# Side-chain swaps in an antibody Fv against a DUF2087 domain-containing protein

The target is a DUF2087 domain-containing protein: MEDNKMTESEMKFRDATIRNFFDKEGRLKSIPGQKKKKLVLLEHLISKLNAENQYTEKEINAFIKQYHDDFCTIRREFIVQGFMDREDNMYRINGREMWTKWEELK

The starting Fv, with its heavy chain (HC) and light chain (LC) each numbered sequentially: VH: EVQLVESGGGLVQPGGSLRLSCATSGYVSKNARIHWMRQAPGKGLEWVAGIRPGDGRKSHNQRFMDRFTISVDKSTSTAYMQMNSLRAEDTAVYYCARTVYSAEDYYLKGFDVWGQGTLVTVSS VL: DIQMTQSPSSLSASVGDRVTITCRASQDIDDELNWYQQKPGKAPKLLIYYADKLQSGVPSRFSGSGSGTDYTLTISSLQPEDFATYYCQQNFLSPRTFGQGTKVEIK

The two are predicted to dock like this:
């Protein structure tokens, strides 16, 4: 339901970004340099987690490592961009109101 | 240049109540948290509670959560702490402060901006 | 709760001295340790975060080190404005806790 407000142009940008930065096995080829593309990537990875769960740091590291070896950078971006919160050494996915949204960038 | 200003301190009798305010000015990211610390005269610092203004998520020291509650009004950029059933040992200067992740190294900073403090005196 | 124990409780030093303050946590805190300076009548001021990261605007004579349970704040050459009380603080687990403080006084 929330995606029904995304424009066709925005959907094409998201889909092209995913196509360009993930290989055929679903692994991340490189971390995008442009913030807008990086946010699309981070949101894509977050979508693969269960929003109702809490995760240990070891679990998040292992999850990210399935896609890219530099899990420390991606894990910190999840926190900084508002996709996840870390409290008492546990990670949880934030509601979308906390996310830095790529659709709102120029 | 973020600034925090506390208000609402004063003299109150045991069993009484006070509401402290922490007004913020300047830009504060959604991921920042606002915290309350206290310092009794001649004593060290004690963390009381924190709140994330972006979604109202709270953290609290269990010692105080039955008597102290924290909230935020996003429209006025003000955090609050309601203190009930006050006791003499609650006499302290109360500070609000924020935490934020460093933009340069992405580590969580400690309390990098503090208000000036507001004195609460609980006395007969 | 994680107890933070500072040593010493107070010290006397002269301008130019190297000053070292230690902080021990009751358990491993994964470098989530901060250092603050507080002068009488003022709010604390952040000096060091995440064990060894220098806060913006803090003079380079301040440094932090340590890991696990044992952490150190060093002032390489004490200045007149450095006479204050210093606190360590862990941010690893709730409740966040402070050390009891170390008062640095002029000799």
């Amino acid at each position: 339901m929330e995606d029904n407000k995304m424009t066709e142009s925005e959907m094409k940008f998201r889909d092209a970004t995913i196509r360009n930065f993930f290989d055929k096995e679903g692994r991340l080829k490189s971390i995008p340099g442009q913030k807008k593309k990086k946010l699309v990537l981070l949101e894509h990875l977050i979508s693969k987690l269960n929003a109702e769960n809490q995760y240990t740091e070891k679990e998040i590291n292992a999850f990210i490592k399935q896609y890219h070896d530099d899990f420390c950078t991606i894990r910190r971006e999840f926190i900084v961009q508002g996709f996840m919160d870390r409290e008492d050494n546990m990670y949880r996915i934030n509601g979308r109101e906390m996310w830095t949204k790529w659709e709102e960038l120029k | 240049e973020v600034q925090l200003v506390e208000s609402g301190g004063g003299l109150v009798q045991p069993g009484g109540s006070l509401r402290l305010s922490c007004a913020t000015s300047g830009y504060v990211s959604k991921n920042a948290r606002i915290h309350w610390m206290r310092q009794a005269p001649g004593k060290g610092l004690e963390w009381v509670a924190g709140i994330r203004p972006g979604d109202g998520r709270k953290s609290h020291n269990q010692r105080f959560m039955d008597r102290f509650t924290i909230s935020v009004d996003k429209s006025t950029s003000t955090a609050y702490m309601q203190m009930n059933s006050l006791r003499a040992e609650d006499t302290a200067v109360y500070y609000c402060a924020r935490t934020v992740y460093s933009a340069e190294d992405y580590y969580l900073k400690g309390f990098d901006v503090w208000g000036q403090g507001t004195l609460v005196t609980v006395s007969s | 709760d994680i107890q933070m124990t500072q040593s010493p409780s107070s010290l006397s030093a002269s301008v130019g001295d190297r000053v070292t303050i230690t902080c021990r946590a009751s358990q491993d805190i994964d470098d989530e340790l901060n250092w603050y300076q507080q002068k009488p009548g003022k709010a604390p001021k952040l000096l060091i975060y995440y064990a060894d990261k220098l806060q913006s605007g803090v003079p380079s004579r301040f440094s932090g080190s340590g890991s696990g349970t044992d952490y150190t704040l060093t002032i390489s050459s004490l200045q007149p404005e450095d006479f204050a009380t210093y606190y360590c603080q862990q941010n690893f687990l709730s409740p966040r806790t402070f050390g009891q403080g170390t008062k640095v006084e002029i000799k």

Nothing here is measured in a laboratory: the structures are computed, and each effect is judged from the predicted interface.

## HC Tyr107Trp

With HC Tyr107Trp in CDR-H3, the candidate is expected to bind about as well as the starting design, which remains the parent. Tyrosine and tryptophan both rest against target Arg76, and the larger ring finds no additional partner.

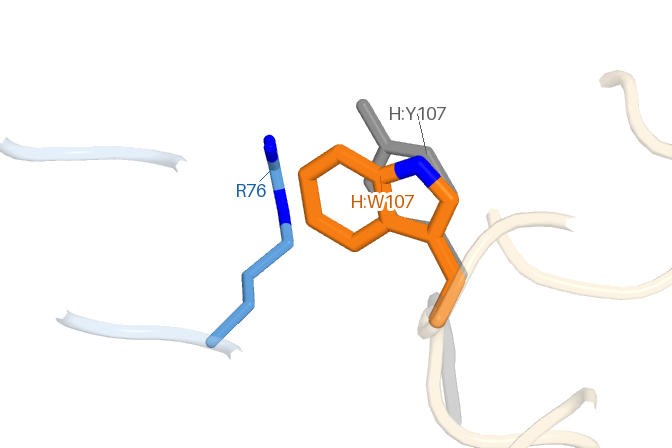
HC Tyr107Trp, with the old side chain in gray, the new one in orange and target Arg76 in blue. Each close-up shows one of several predicted models, with close polar atoms joined by dashes; some don't hold up in repeat predictions, and the text doesn't count them.

## HC Lys30Met, HC Asn31Phe and LC Leu93Ile

Combining HC Lys30Met, HC Asn31Phe and LC Leu93Ile is expected to give a weaker binder, so the parent stays. In CDR-H1, the methionine keeps the lysine's contact with target Met98 but loses its hydrogen bond to the backbone of target Trp99. The phenylalanine trades hydrogen bonds to the target backbone at Ile79 and Val80 for packing against target Gly82 and Met98. In CDR-L3, the isoleucine only grazes target Asp88, where the leucine sat closely. No single swap can be blamed.

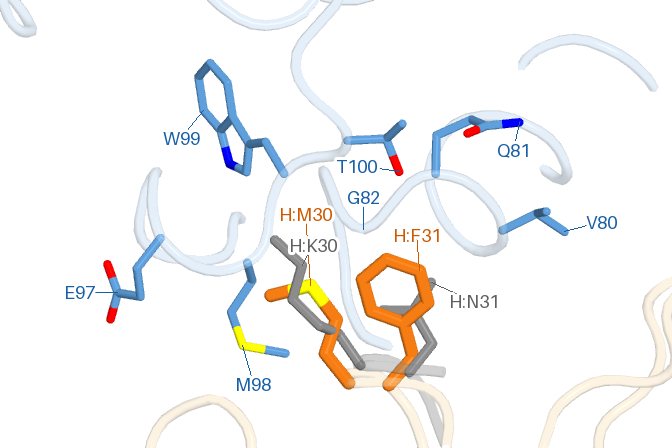
HC Asn31Phe and HC Lys30Met near target Val80, Gly82, Met98 and Trp99.

## HC Tyr107Arg

The HC Tyr107Arg candidate is expected to be a stronger binder and becomes the parent. Where the tyrosine lay against target Arg76, the arginine lies against target Arg86. Arginines can stack, but their like charges make this contact an incomplete explanation. Neighbouring HC Tyr106 gains packing against target Arg75, Ile79 and Tyr91, while HC Lys30 loses its bond to the backbone of target Trp99. The benefit may therefore come partly from a different seating of CDR-H3.

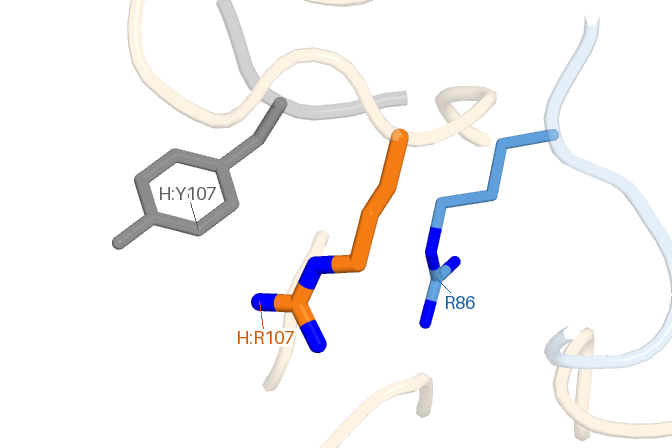
HC Tyr107Arg beside target Arg86, with the old binder superimposed on the new pose.

## HC Lys30Gly and HC Arg33Asn

A much weaker binder is expected from HC Lys30Gly with HC Arg33Asn, and neither CDR-H1 swap is kept. In the parent, the lysine touches target Met98 and bonds to the backbone of target Glu97, while the arginine forms salt bridges with target Asp85 and Glu87. The candidate cannot be placed reliably on the target. A short, neutral asparagine probably serves those acids poorly, although the glycine may also contribute.

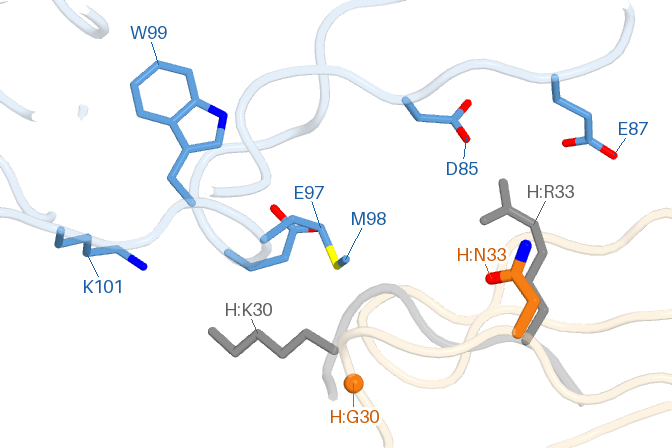
HC Lys30Gly and HC Arg33Asn with target Asp85, Glu87, Glu97 and Met98.

## HC Arg33Tyr, HC Arg52Asn and HC Arg107Tyr

The candidate carrying HC Arg33Tyr, HC Arg52Asn and HC Arg107Tyr is expected to be a far weaker binder and is dropped. Its pose is too uncertain to assign contacts. In the parent, HC Arg52 of CDR-H2 joins HC Arg33 in pairing with target Asp85, and also contacts target Asn94 and Met98. Stripping positive charge from this acidic site is a likely cause, alongside the reversal of the earlier gain at HC position 107.

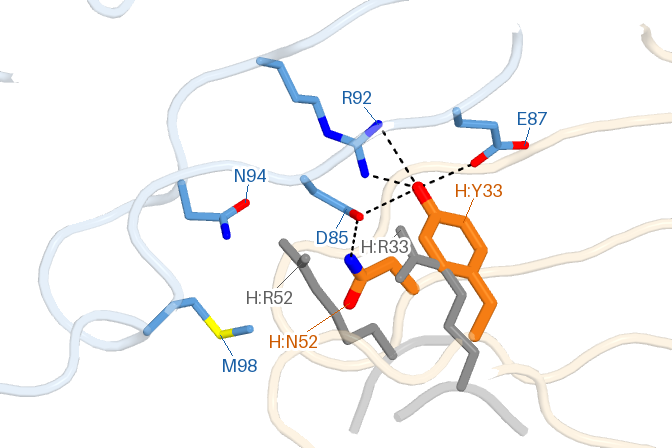
HC Arg33Tyr and HC Arg52Asn facing target Asp85, Glu87, Asn94 and Met98.

## HC Asp55Phe, HC Ala103Asp and HC Tyr106Trp

Together, HC Asp55Phe, HC Ala103Asp and HC Tyr106Trp are expected to make a much weaker binder, leaving the parent unchanged. Before the swaps, HC Asp55 lies against target Glu97 and Met98, and the HC Ala103 backbone bonds to target Arg76. HC Tyr106 hydrogen-bonds to target Arg75 and nestles among target Arg76, Ile79 and Tyr91. Every replacement is larger, so crowding is possible, but without a dependable pose the cause stays unresolved.

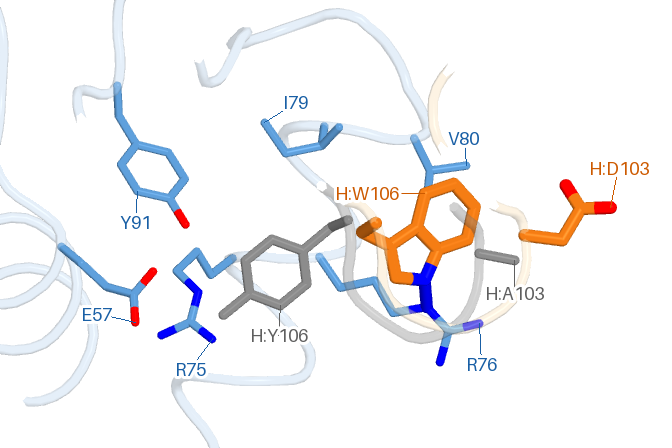
HC Tyr106Trp and HC Ala103Asp near target Arg75, Arg76, Ile79 and Tyr91.

## HC Arg52Phe

On its own, HC Arg52Phe is expected to yield a far weaker binder, and it is not adopted. The phenylalanine still touches target Met98, but it cannot reproduce the arginine's salt bridge to target Asp85 or hydrogen bond to target Asn94. New hydrogen bonds from HC Arg57 to target Asn94 and from HC Ser59 to target Glu87 do not compensate. This isolated swap suggests that the position needs charge and polar bonding as well as bulk.

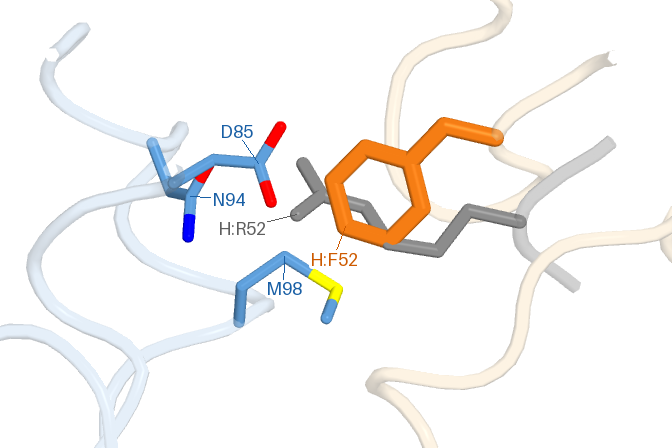
HC Arg52Phe among target Asp85, Asn94 and Met98.

## LC Lys53Arg

LC Lys53Arg, in CDR-L2, is expected to leave binding essentially unchanged and is not carried forward. Both side chains are positive, and neither touches the target consistently. HC Tyr106 loses its hydrogen bond to target Arg75 and its contact with target Tyr91 at no evident cost, which suggests that these interactions are dispensable.

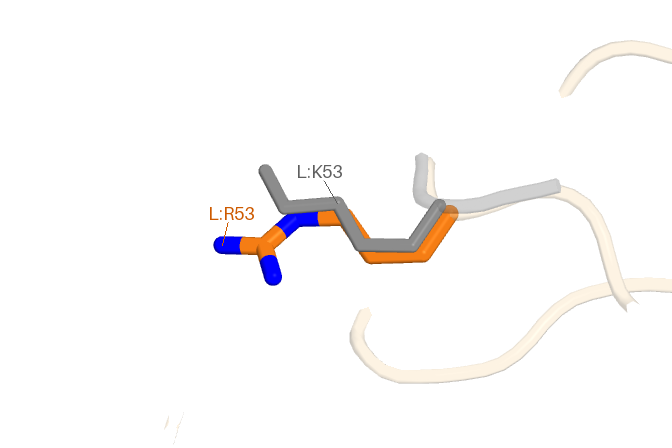
LC Lys53Arg, with no target residue near enough to be drawn.

## HC Asn31Phe

Tested alone, HC Asn31Phe is expected to give a binder comparable to the parent, which stays in place. The asparagine's hydrogen bond to the backbone of target Ile79 gives way to ring packing against target Gly82 and Met98. HC Lys30 also gains a bond to the backbone of target Met98. The gains and the loss appear to balance.

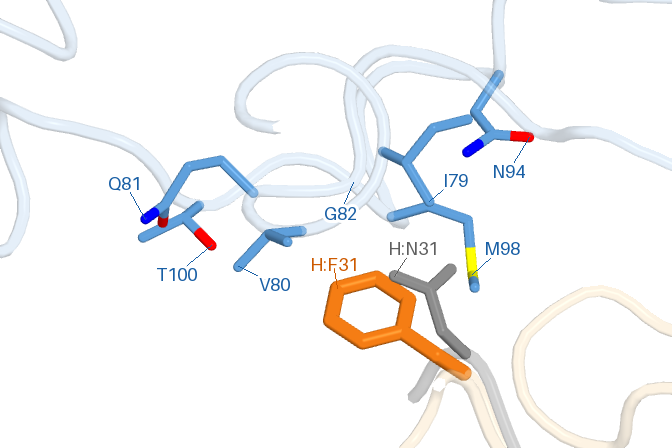
HC Asn31Phe beside target Ile79, Gly82 and Met98.

## HC Tyr106Asp, HC Arg107His and LC Phe92Trp

This candidate combines HC Tyr106Asp, HC Arg107His and LC Phe92Trp; it is expected to be a weaker binder and is set aside. The aspartate replaces the tyrosine's broad packing with salt bridges to target Arg75 and Arg76, a good match of charges. The histidine, however, leaves target Arg86 and finds no lasting partner, and HC Arg57 loses its salt bridge to target Asp85. The tryptophan meets target Asn89 as the phenylalanine did. Removing HC Arg107 is a plausible cause, though it is not isolated here.

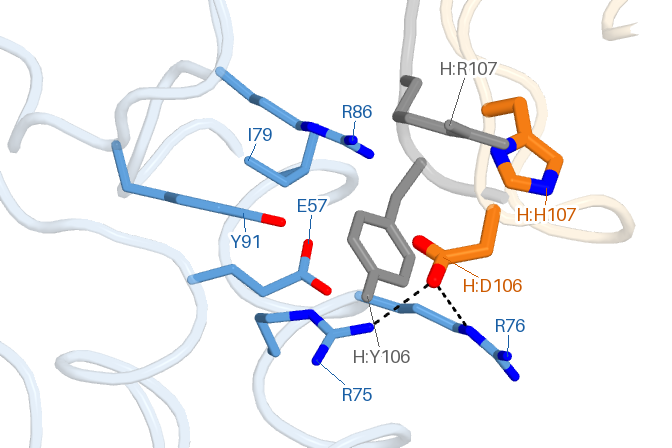
HC Tyr106Asp and HC Arg107His with target Glu57, Arg75, Arg76 and Arg86.

## HC Tyr101Met and LC Ser94His

Pairing HC Tyr101Met with LC Ser94His is expected to produce a weaker binder, and the parent is retained. In CDR-H3, the methionine preserves contact with target Ile79 but lacks the tyrosine's hydrogen bonds to target Asp85 and the backbone of target Arg86. In CDR-L3, the histidine keeps the serine's bonds to target Asp88, bonds to target Glu87 and presses against both. HC Tyr106 meanwhile loses packing against target Arg75 and Tyr91. Either swap could be responsible.

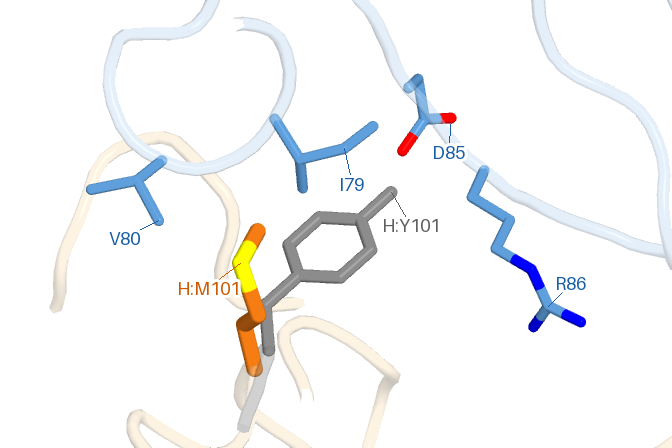
HC Tyr101Met near target Ile79, Val80, Asp85 and Arg86.

## HC Gly54Ile

With HC Gly54Ile in CDR-H2, the Fv is expected to be a weaker binder, so the glycine stays. The glycine only skims target Glu97 and Met98, whereas the isoleucine settles against that methionine. Adjacent HC Asp55 loses its own contact with target Met98, and HC Tyr106 loses packing against target Arg75 and Tyr91. A bulky, branched residue may distort a loop that relies on glycine's small size and backbone freedom.

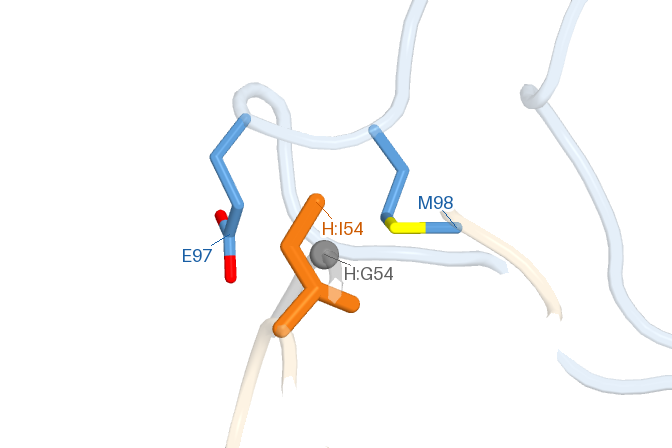
HC Gly54Ile next to target Glu97 and Met98.

## HC Ala103Glu and LC Leu93Asn

A weaker binder is expected when HC Ala103Glu accompanies LC Leu93Asn, and both are discarded. The alanine's backbone bonds to target Arg76, but the glutamate makes no stable target contact despite its complementary charge. The asparagine hardly reaches target Asp88, against which the leucine rested. Each swap gives up a contact, and their shares of the effect cannot be separated.

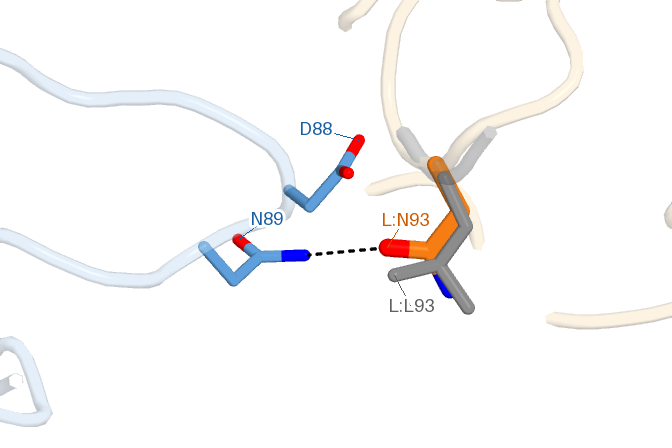
LC Leu93Asn beside target Asp88 and Asn89.

## HC Tyr101Phe, HC Arg107Tyr and LC Leu93Met

The combination of HC Tyr101Phe, HC Arg107Tyr and LC Leu93Met is expected to be a weaker binder and does not replace the parent. The phenylalanine stays against target Ile79 but has no hydroxyl to bond with target Asp85 or the backbone of target Arg86. The new tyrosine still touches target Arg86, while the methionine makes only glancing contact with target Asp88. Undoing the favorable HC Tyr107Arg swap probably contributes, though the other swaps may too.

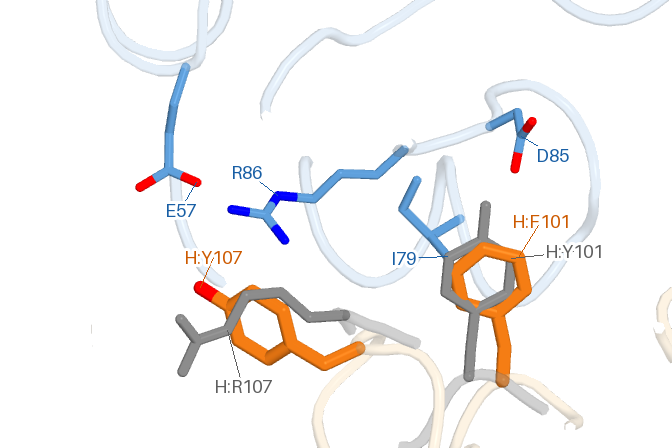
HC Tyr101Phe and HC Arg107Tyr with target Glu57, Ile79, Asp85 and Arg86.

## HC Arg33Tyr, HC Arg57Ser and HC Glu104Ile

HC Arg33Tyr, HC Arg57Ser and HC Glu104Ile are jointly expected to give a much weaker binder, and none is kept. No trustworthy pose emerges. In the parent, both arginines pair with target Asp85 and HC Arg33 also reaches target Glu87, whereas HC Glu104 merely brushes target Arg76. Lost positive charge opposite the target's acidic strand is again the likeliest explanation.

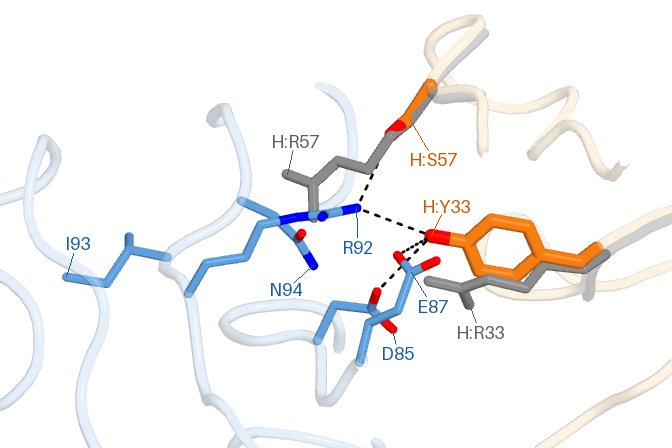
HC Arg57Ser and HC Arg33Tyr near target Asp85, Glu87 and Arg92.

## HC Arg52Tyr and HC Glu104Asp

Carrying HC Arg52Tyr and HC Glu104Asp, the candidate is expected to be a far weaker binder, so the parent stands. Like the arginine, the tyrosine lies against target Asp85 and Met98 and hydrogen-bonds to target Asn94, but it forms no salt bridge. The aspartate remains at the fringe, near target Arg76 and Val80. Read alongside HC Arg52Phe, this points to the arginine's charge as the feature that a ring cannot replace.

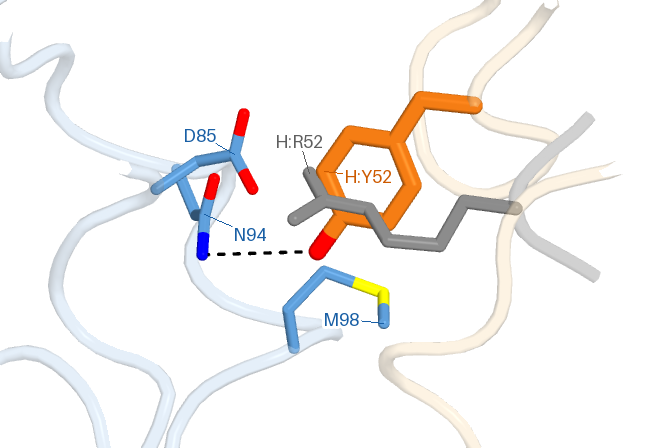
HC Arg52Tyr among target Asp85, Asn94 and Met98.

## HC Asn31Phe and HC Pro53Ile

Pairing HC Asn31Phe with HC Pro53Ile is expected to give a stronger binder, and both swaps enter the parent. The phenylalanine again exchanges a bond to the backbone of target Ile79 for packing against target Gly82 and Met98. Neither the proline nor the isoleucine steadily touches the target, so direct contacts do not explain the gain. Because HC Asn31Phe alone is neutral, HC Pro53Ile appears to matter, by itself or together with it, perhaps by letting CDR-H2 settle differently.

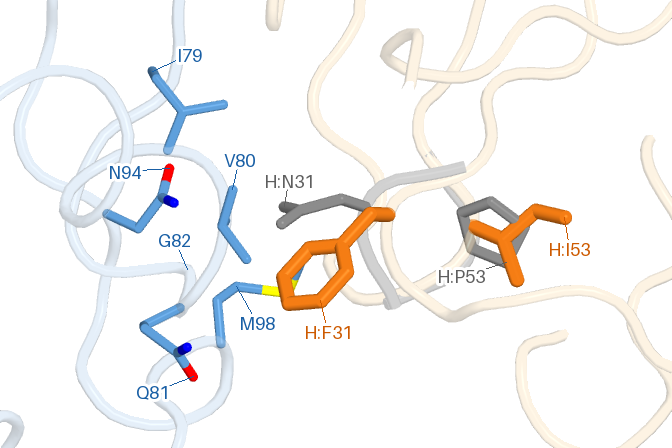
HC Asn31Phe and HC Pro53Ile with target Ile79, Gly82, Asn94 and Met98.

## HC Gly56Ser, HC Asp105Ile and HC Tyr106Asp

The candidate with HC Gly56Ser, HC Asp105Ile and HC Tyr106Asp is expected to be a stronger binder, and all three swaps are kept. At HC position 106, ring packing against target Arg76, Ile79 and Val80 gives way to salt bridges with target Arg75 and Arg76. HC Ala103 gains packing against target Arg76, and HC Tyr101 loses its hydrogen bond to target Asp85. HC positions 56 and 105 have no regular target contact before or after. The charge pairing plausibly helps, but it also appears in the unfavorable candidate containing HC Arg107His, so any benefit may depend on the accompanying residues.

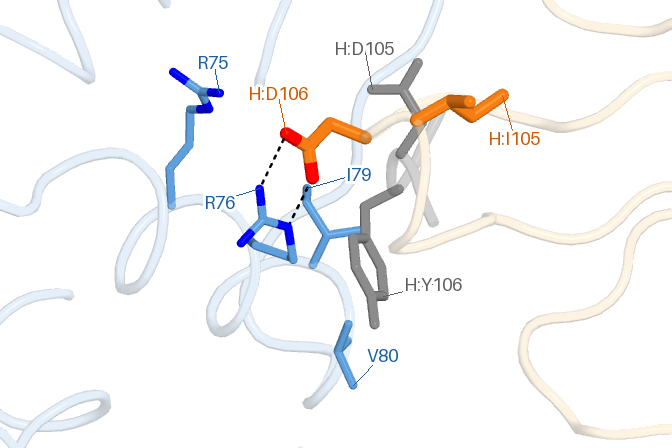
HC Tyr106Asp and HC Asp105Ile near target Arg75, Arg76, Ile79 and Val80.

## The accumulated swaps

The best design carries HC Asn31Phe, Pro53Ile, Gly56Ser, Asp105Ile, Tyr106Asp and Tyr107Arg, with an unchanged LC. It is expected to be a much stronger binder than the starting Fv, and its interface is predicted with confidence.

Its sequence: VH: EVQLVESGGGLVQPGGSLRLSCATSGYVSKFARIHWMRQAPGKGLEWVAGIRIGDSRKSHNQRFMDRFTISVDKSTSTAYMQMNSLRAEDTAVYYCARTVYSAEIDRLKGFDVWGQGTLVTVSS VL: DIQMTQSPSSLSASVGDRVTITCRASQDIDDELNWYQQKPGKAPKLLIYYADKLQSGVPSRFSGSGSGTDYTLTISSLQPEDFATYYCQQNFLSPRTFGQGTKVEIK

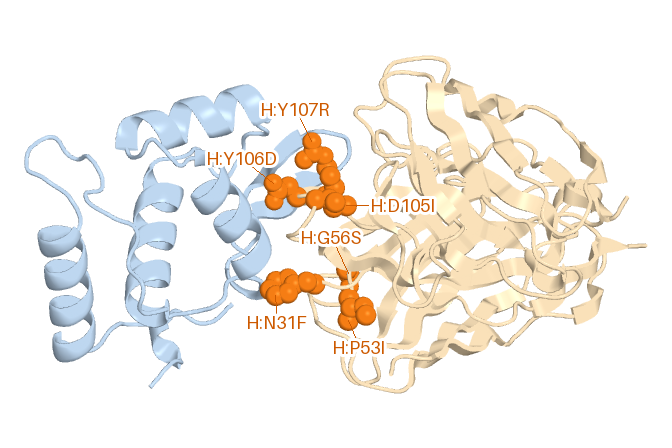
The whole final complex, with the target in pale blue, the binder in pale orange and the side chains that differ from the start as orange spheres.

## What the target wants from a binder

Above all, the predictions favor positive charge opposite the target's acidic strand: HC Arg52 on target Asp85, and HC Arg33 on target Asp85 and Glu87. The evidence is most direct for HC Arg52, since HC Arg33 is only replaced in combinations. In the final model, LC Arg96 also pairs with target Glu87, and LC Glu32 with target Arg86.

In CDR-H3, they favor arginine at HC position 107, which in the final model lies against target Arg86 and forms a salt bridge with target Glu57. Beside it, HC Asp106 suits the basic helix residues Arg75 and Arg76 of the target, at least in the company of HC Ser56 and HC Ile105.

Aromatic rings cover the less polar surface, with HC Tyr101 on target Ile79 and Val80, and HC Phe31, favored together with HC Ile53, on target Gly82 and Met98. LC Phe92, Leu93 and Ser94 supply packing and hydrogen bonds to the target loop at Asp88 and Asn89.

The predictions argue against neutral replacements for HC Arg33, Arg52 or Arg107, and against bulk at HC Gly54. Candidates that alter HC Lys30, HC Tyr101, HC Ala103 or LC Leu93 also consistently fare worse, though always with other swaps present, so keeping those residues is the cautious choice.